# Mutating a helical minibinder against a Micromonospora zinc ribbon protein

A site built from short strands and loops poses a mixed chemical problem. Its aromatic and aliphatic side chains offer surface to bury, but they lie among charges and backbone groups that need partners once water is displaced. A binder must cover the former without stranding the latter. Here the target is a recombinase zinc beta ribbon domain-containing protein from Micromonospora, possibly a single domain of it, and the binder is a helical miniprotein of 92 residues.

Target sequence: MNEDDTGLWLLTDLARCTTCEQYLQPYAAAPCRRFYVCFCHEGLYDAQHLEALVVGFAAAYDRRTATTRPLITYQRWQESTRADLRQHLIRLVEQALVHGPESVELRWTHSGTSVLANQG

Starting binder sequence: GPEELRRRRERLADRFNGNFRKILEIHGLSLRPDGSIPPDTPVQRRLARFQRSMNILVEDFEATSDPDKRRKVLRLMRGVNRSIAPFLSEAQ

Co-folded model of the target and the binder:
């Protein structure tokens, strides 16, 4: 049985552990909880929370840089299907470096610039 | 077998609980009535994360009978125990 649905994991191949530099792996726990995990030292990151954090900062970045391209508002980000959200993230985010459950650093595909994001 | 996996889970959870109690004592920390750690300092926030991770892993172990899934859970529990071990050696 496949416990990982490709459409449910927004951060596959985007989120990396800053300690061991490996991509976080999807982990589906019963009954219906999802996590991104690193086996080095960091344990589990709640997938819904981490995904929301990355999406929120990507939407904010998109809003700040939209003067020369189509704007995807936060409302439209929230209204997208998960497949559409994944596409938006891949186009904007090169890497999401995870420093902790509330702390990610996003590196953008077009600028090489990163933003450390904290939300407590 | 299933009993061996259950014994390993028990040992890993017991190790965590014992070490966690010692860490609380070393750092002079008290739990809230609900068992959670107040999130006042970076150390407290990290400890709260490990406590939550261990609780989730124990629940997932109990929720599945698939031995491959249980072995993965045990591997993650060892990781959590490894992550808290440095807090036992920090000066008070």
């Amino acid at each position: 049985m496949n416990e990982d649905d490709t459409g449910l994991w927004l951060l596959t191949d985007l989120a990396r552990c800053t300690t061991c530099e490996q991509y976080l792996q999807p982990y589906a726990a019963a009954p219906c909880r999802r996590f991104y995990v690193c086996f080095c030292h960091e344990g589990l990151y709640d997938a819904q929370h981490l995904e929301a954090l990355v999406v929120g900062f990507a939407a904010a970045y998109d809003r700040r840089t939209a003067t020369t391209r189509p704007l995807i508002t936060y409302q439209r980000w929230q209204e997208s299907t998960r497949a559409d959200l994944r596409q938006h993230l891949i186009r904007l985010v090169e890497q999401a470096l995870v420093h902790g459950p509330e702390s990610v650093e996003l590196r953008w595909t077009h600028s090489g610039t990163s933003v450390l994001a904290n939300q407590g | 077998g299933p009993e061996e996996l259950r014994r390993r889970r028990e040992r890993l959870a017991d190790r965590f609980n014992g070490n966690f109690r010692k860490i609380l004592e070393i750092h002079g920390l008290s739990l809230r009535p609900d068992g959670s750690i107040p999130p006042d300092t970076p150390v407290q926030r990290r400890l709260a994360r490990f406590q939550r991770s261990m609780n989730i892993l124990v629940e997932d172990f109990e929720a599945t009978s698939d031995p491959d899934k249980r072995r993965k859970v045990l591997r993650l529990m060892r990781g959590v125990n490894r992550s808290i071990a440095p807090f036992l050696s920090e000066a008070q």

All structures and outcomes described here are computed predictions, and none has been tested in the laboratory. Each step mutates the parent sequence, meaning the best design so far, and is compared with it. The starting binder has no reliably modelled position on the target, so it offers no contacts to reason from.

## The binder's second and third helices

Step 1 introduces V73H in helix 3, and predicted affinity falls. A small hydrophobic side chain gives way to a larger, polar ring. Neither version of the binder docks convincingly, so the loss cannot be traced to a contact.

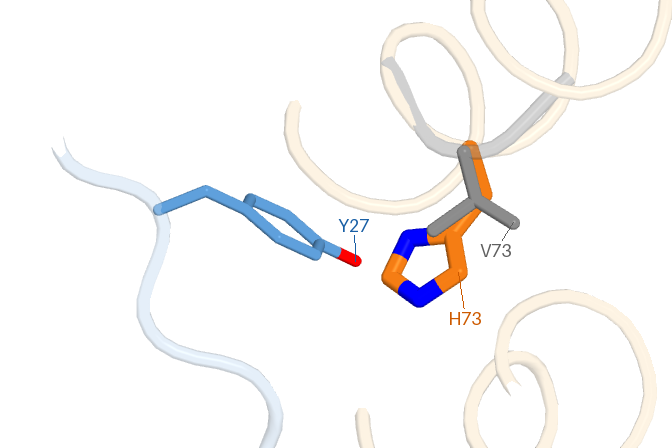
V73H near target Tyr27, with the old side chain in gray, the new one in orange and target residues in blue. These views use one predicted model apiece and draw its polar contacts as dashes; the discussion ignores those that don't recur across predictions.

In step 2, S53V/K69R is predicted to destabilize the complex. Binder position 53, in helix 2, loses its hydroxyl, while position 69, in helix 3, keeps its positive charge on a bulkier group. The docking remains uncertain, and the two effects cannot be separated.

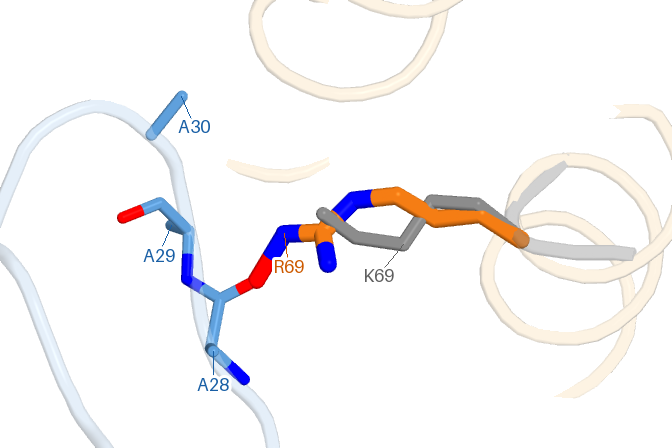
K69R beside target Ala28, Ala29 and Ala30, with the old binder laid onto the new pose.

Step 3, S36P/A85I, leaves predicted affinity about the same. Neither the binder's new loop residue Pro36 nor its Ile85 in helix 3 keeps a lasting contact with the target, which is consistent with the lack of effect. The parent sequence is retained.

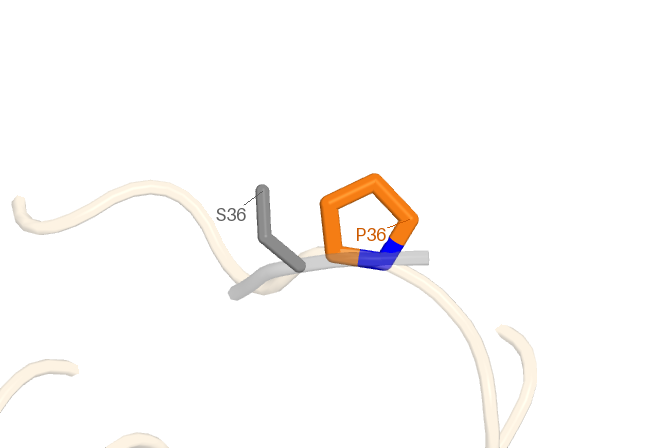
S36P, with the old binder laid onto the new pose and no target residue near enough to draw.

Predicted affinity falls with I56E/K69R in step 4. The pair replaces a hydrocarbon side chain in helix 2 with an acid and repeats the arginine mutation in helix 3. Arg69 is common to this variant and that of step 2, but it is never tested alone, and there is no dependable structure to implicate it.

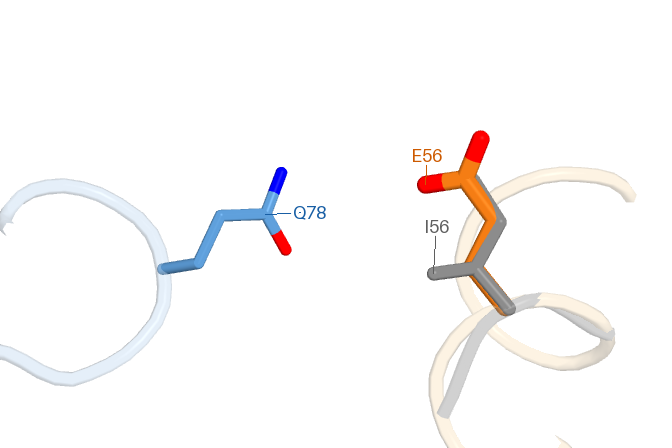
I56E near target Gln78, with the old binder laid onto the new pose.

## Binder position 60

Step 5 makes the single mutation D60M in helix 2, which is predicted to destabilize the complex. Methionine replaces a short, hydrogen-bond-accepting carboxylate with a longer nonpolar chain. The binder's placement is still unresolved, so contacts do not explain the result.

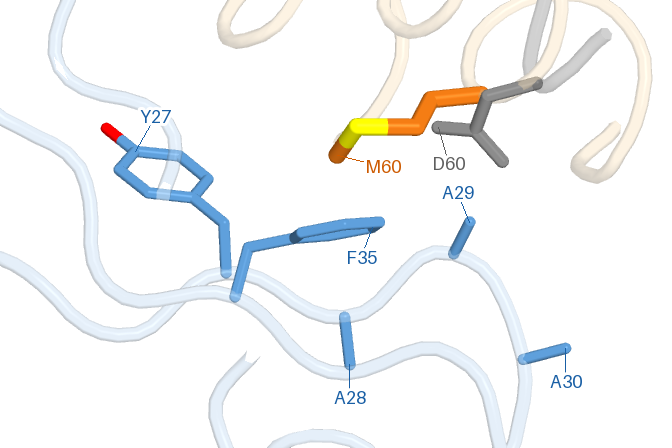
D60M with target Tyr27, Ala28, Ala29, Ala30 and Phe35.

With D60W/K69V in step 6, predicted affinity falls. The binder gives up a charge on each of helices 2 and 3 in exchange for hydrophobic side chains. No well-defined docking emerges, and either mutation could be responsible.

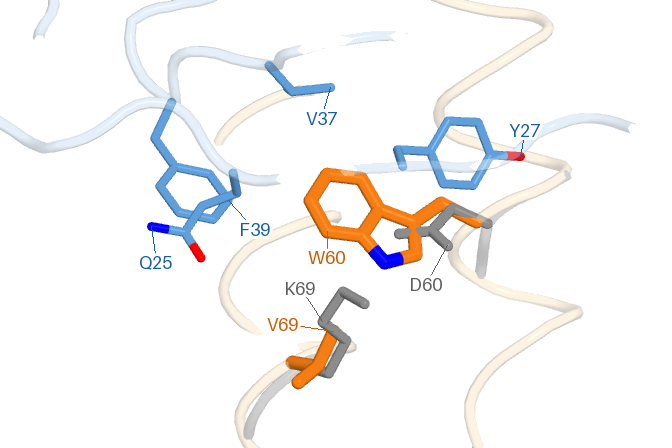
D60W/K69V with target Gln25, Tyr27, Val37 and Phe39, the old binder laid onto the new pose.

Step 7 tests D60Y alone and lowers predicted affinity, again without a trustworthy structure. Tyrosine can hydrogen-bond, but its hydroxyl lies at the far end of a large ring. Together, the three mutations at binder position 60 suggest that aspartate's small size, its charge or both are preferred to extra hydrophobic surface.

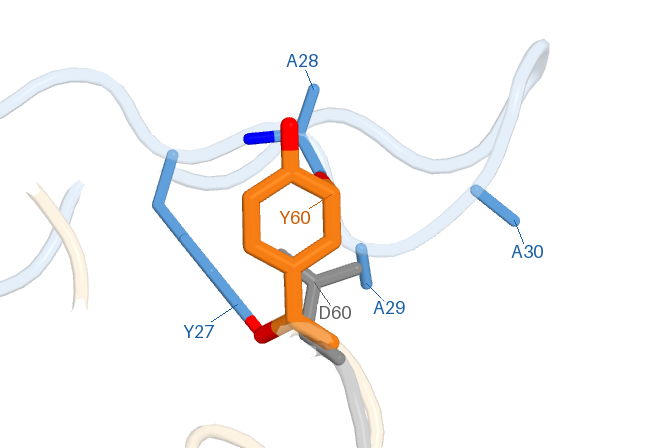
D60Y beside target Tyr27, Ala28, Ala29 and Ala30, with the old binder laid onto the new pose.

## Helix 2 and the far end of helix 3

In step 8, R52E/R82Q has no clear effect on predicted affinity. It reverses a charge in helix 2 and removes one from helix 3, yet neither new side chain engages the target consistently. The parent sequence stays as it is.

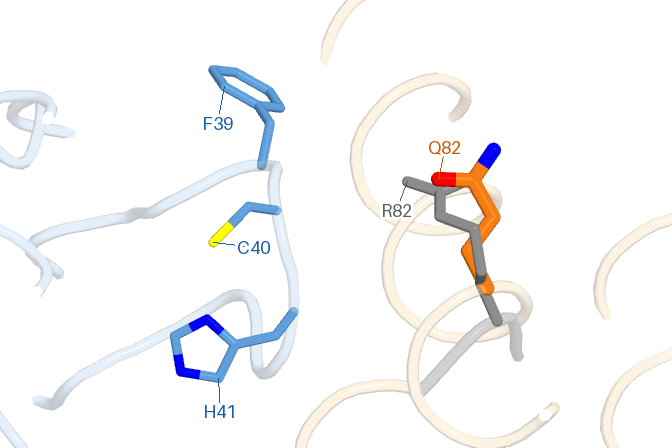
R82Q near target Phe39, Cys40 and His41.

L57V/S83I, in step 9, also leaves the predicted stability of the complex essentially unchanged. One hydrophobic side chain is shortened in helix 2 and another is added in helix 3. With no settled docking, two neutral mutations cannot be distinguished from two that cancel.

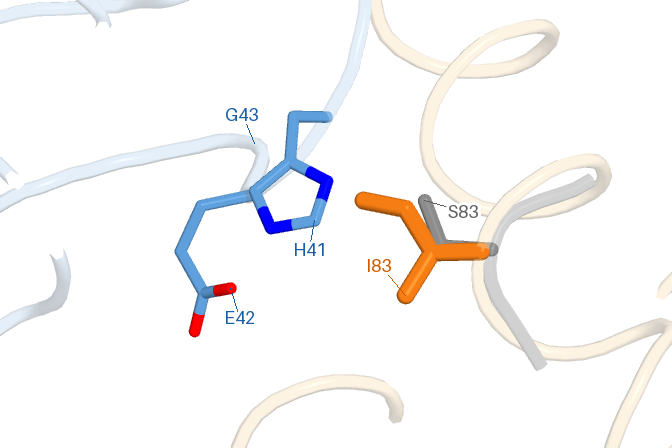
S83I near target His41, Glu42 and Gly43.

Step 10 combines I56E/E59R and is predicted to destabilize the complex. Both mutations alter the charge along about one turn of helix 2. Both variants carrying Glu56 fare worse than the parent sequence, which hints that an acid is unwelcome there, although each has a second mutation and neither docks reliably.

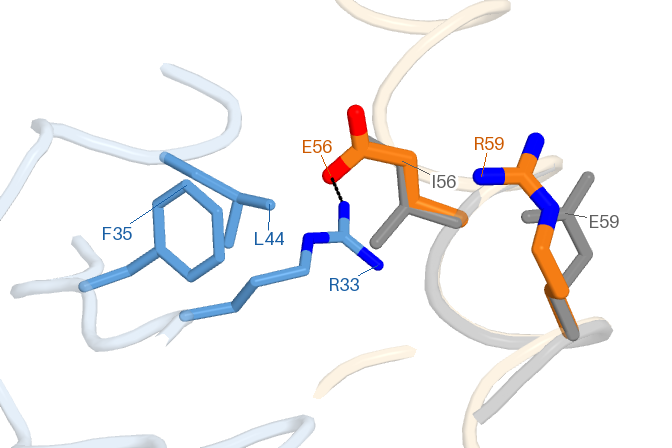
I56E/E59R with target Arg33, Phe35 and Leu44, the old binder laid onto the new pose.

For I56L/S83P in step 11, predicted affinity falls. Leucine keeps the volume of the binder's Ile56 but moves its branch point. Proline lacks a backbone NH and may distort helix 3. Either could matter, and the uncertain placement leaves the cause open.

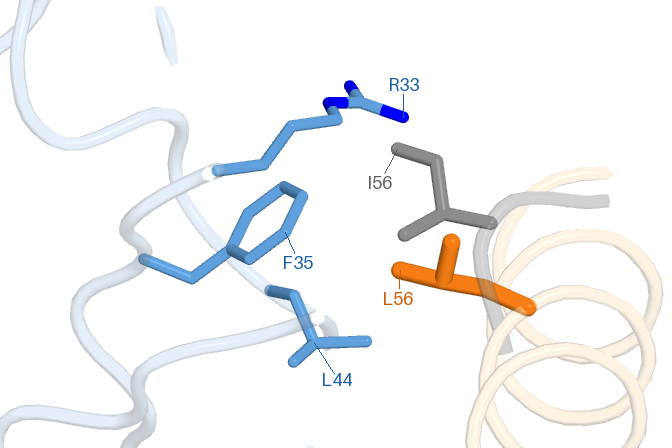
I56L with target Arg33, Phe35 and Leu44.

## The target loop around Glu42 and its neighboring strands

Step 12 introduces S83R, and predicted affinity rises. The binder now adopts a defined position on the target. Its Arg83, in helix 3, hydrogen-bonds to the backbone of target Cys40, rests against His41 and forms a salt bridge with Glu42. A long, positively charged hydrogen-bond donor plausibly suits this acid-bearing loop and, in this sequence, helps fix the docking. Because the mutation comes alone, the gain belongs to it, and the variant becomes the parent sequence.

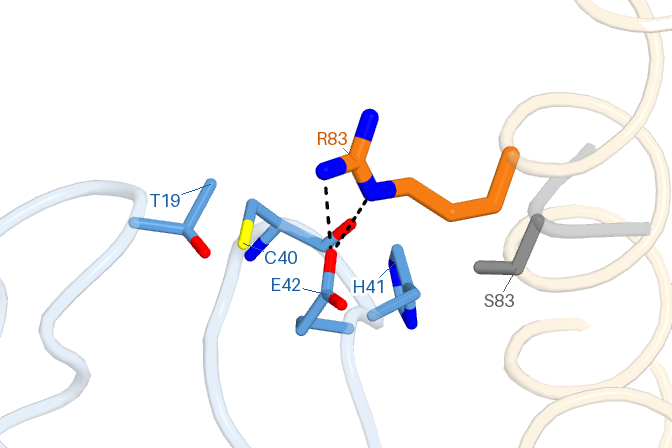
S83R with target Thr19, Cys40, His41 and Glu42.

F50M/I56V, in step 13, is predicted to destabilize the complex. In the parent sequence, binder Phe50 lies against target Glu42, whereas Met50 only grazes it. Binder Ile56 touches both Phe35 and Leu44 of the target, but the shorter Val56 reaches only Phe35.

The changes extend beyond the mutated positions. Binder Arg49 loses its hydrogen bond to the Glu42 backbone and its contact with Gly43. Binder Arg83 gains packing against Glu42 but releases the Cys40 backbone. A looser fit along helix 2 is the likely cause, although the share of each mutation is unknown.

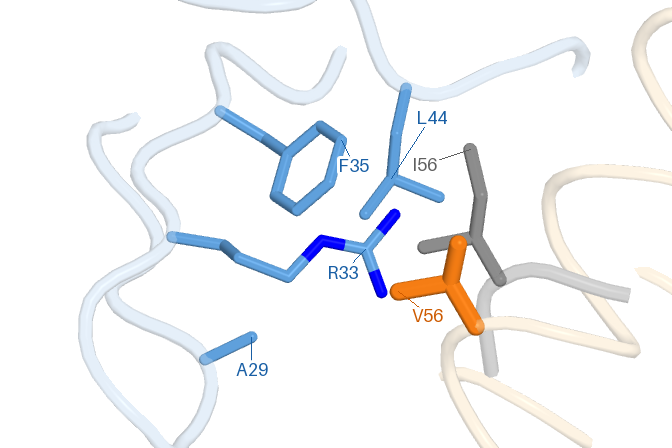
I56V with target Ala29, Arg33, Phe35 and Leu44.

In step 14, D60N/G79F makes predicted affinity fall sharply, and the defined docking is lost. In the parent sequence, binder Asp60 hydrogen-bonds to target Tyr27 and to the backbone of Ala30 while lying against Ala29. Asparagine is similar in size but replaces one accepting oxygen with a donor and removes the charge. A need for a compact carboxylate would fit this result and those for methionine, tryptophan and tyrosine. However, binder Gly79 in helix 3 just brushes target His41, and a phenyl ring there could also disrupt the fit.

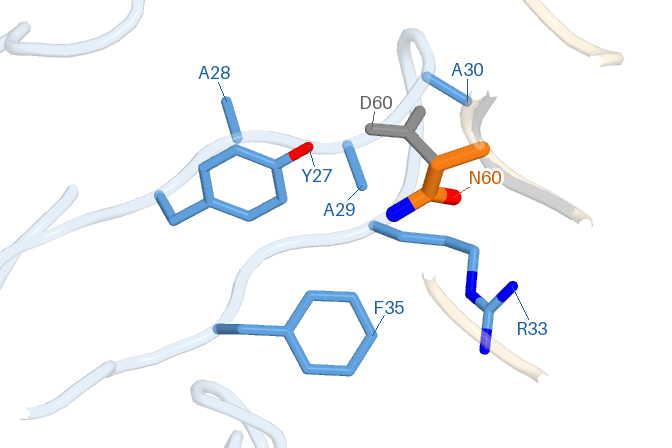
D60N laid onto the earlier design's pose, with target Tyr27, Ala29, Ala30, Arg33 and Phe35.

Step 15, E59M/R82D, is predicted to destabilize the complex severely, leaving no reliable docking. Binder Glu59 forms a salt bridge with target Arg33, which methionine cannot replace. Binder Arg82 makes only marginal contact with target His41, but an aspartate there brings negative charge toward the loop that carries Glu42. Both mutations plausibly worsen the charge match, and neither is isolated.

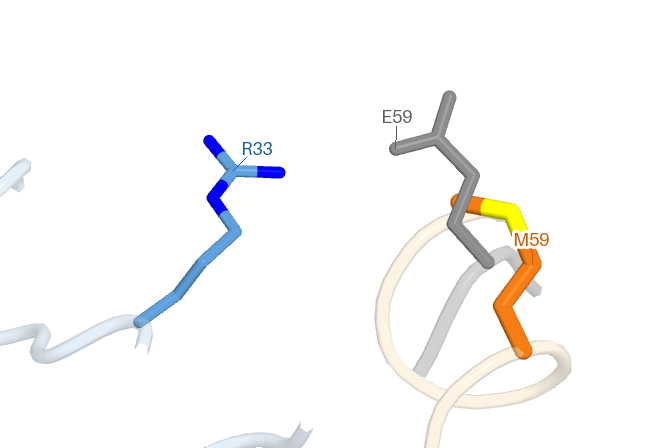
E59M beside target Arg33.

The single mutation F50D in step 16 causes a large fall in predicted affinity, and the binder again loses its defined position. The ring of binder Phe50 packs against target Glu42. Aspartate removes that broad surface and would set one acid beside another. Lost packing would also fit the decline with Met50 in step 13, while charge repulsion may explain why this loss is greater.

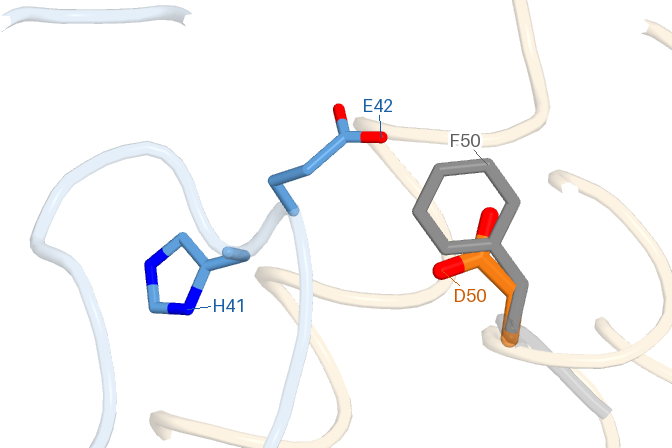
F50D laid onto the earlier design's pose, with target His41 and Glu42.

## The target surface from Phe39 to Tyr45

Step 17 applies R49W/K72L, which is predicted to stabilize the complex. Binder Arg49, in helix 2, touches target Gly43 and holds Glu42 through a salt bridge and a backbone hydrogen bond. Trp49 gives up those polar links, spreads over Gly43, Leu44, Tyr45 and Pro101, and hydrogen-bonds to the Leu44 backbone. In helix 3, binder Lys72 contacts target Tyr27, whereas Leu72 contacts both Tyr27 and Phe39.

Nearby, binder Ser53 gains packing and a backbone hydrogen bond with target Leu44, and binder Arg75 settles against Phe39. Binder Arg46 loses its salt bridge with Glu42. The broader nonpolar contact appears to outweigh the lost charge pairs, and tryptophan is well suited to a patch that needs both a flat surface and a hydrogen-bond donor. The credit belongs to the pair, and both mutations enter the parent sequence.

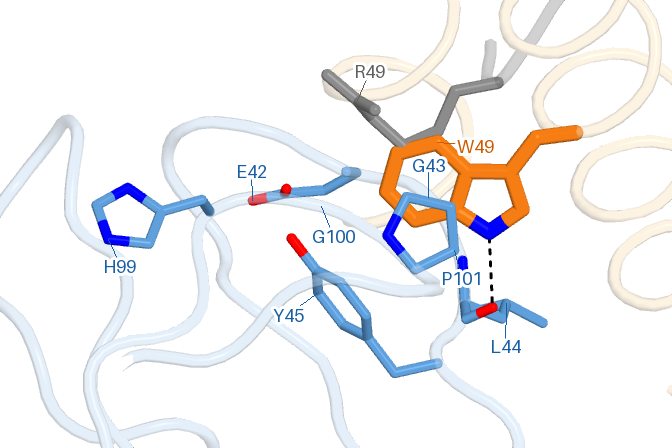
R49W with target Glu42, Gly43, Leu44, Tyr45 and Pro101.

With R46H/S53M in step 18, predicted affinity falls steeply and the docking becomes uncertain. Binder Arg46 has only a glancing contact with target His99 in the parent sequence. Binder Ser53 fits against Gly43 and Leu44 and hydrogen-bonds to the Leu44 backbone. Methionine lacks the hydroxyl and probably crowds this close approach, an explanation that also fits the decline with Val53 in step 2. The loss of arginine's reach and charge at position 46 may contribute as well.

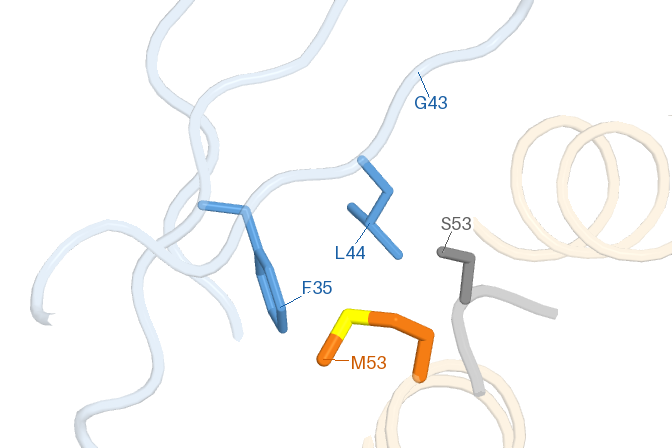
S53M with target Phe35, Gly43 and Leu44.

Step 19 introduces S30T/R83S, and predicted affinity rises substantially, so both mutations are kept. Binder position 30 lies in a loop and makes no persistent target contact as either serine or threonine. In this parent sequence, binder Arg83 packs against target His41 and Glu42 but no longer forms the salt bridge of step 12. The restored Ser83 hydrogen-bonds to the Glu42 backbone. Binder Arg46 regains its salt bridge with Glu42, and Phe50 adds contact with Gly43.

Arginine at position 83 thus improves on serine in the starting binder, yet serine is part of the better design here. One interpretation is that, once Trp49 and Leu72 help hold the binder in place, a small side chain lets the target loop seat more comfortably. The reversion is not tested alone, however, and Thr30 could act indirectly through the binder's fold.

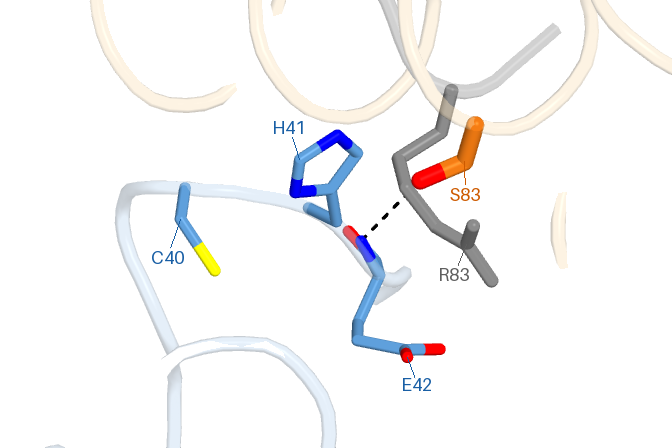
R83S with target Cys40, His41 and Glu42.

## The interface as a whole

The design from step 19 is the best overall. It differs from the start by S30T/R49W/K72L, its predicted affinity is far higher, and its interface is modelled with confidence.

Final binder sequence: GPEELRRRRERLADRFNGNFRKILEIHGLTLRPDGSIPPDTPVQRRLAWFQRSMNILVEDFEATSDPDKRRLVLRLMRGVNRSIAPFLSEAQ

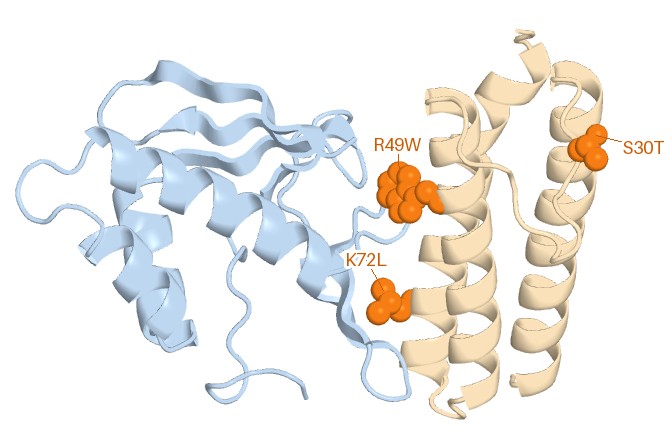
The final complex, with the target in pale blue, the binder in pale orange and side chains that differ from the start as orange spheres.

The predictions favor a binder that covers two nonpolar regions of the target. On helix 2, this means a large aromatic with a hydrogen-bond donor at position 49, reaching from target Glu42 through Tyr45 and to Pro101. An aromatic ring at 50 lies over Glu42 and Gly43, while Ile56 and Leu57 supply aliphatic surface for Leu44, with Ile56 also meeting Arg33 and Phe35. On helix 3, Leu72 and Leu76 cover target Tyr27 and Phe39, with Leu76 extending to Val37. Binder Lys69 and Arg75 border this patch, although the roles of Arg75 and Leu76 are inferred from the structure alone.

Around these regions, the predictions favor closely matched polar groups. Small hydroxyl side chains at binder positions 53 and 83 meet the backbones of target Leu44 and Glu42, though the preference at 83 appears to depend on the rest of the sequence. A short acid at 60 serves Tyr27 and the Ala30 backbone. Binder Glu59 pairs with Arg33, and binder Arg46 pairs with Glu42 while reaching the His99 backbone. Binder Lys69 bonds to the backbone of Ala28, and Arg82 to those of Phe39 and Cys40.

The clearest things to avoid, each supported by a single mutation, are aspartate at binder position 50, methionine or tyrosine at 60, and histidine at 73. Paired mutations give weaker warnings against enlarging Ser53 or Gly79, replacing Ile56 or Lys69, and removing the charges that face target Arg33 and Glu42 from positions 59 and 46.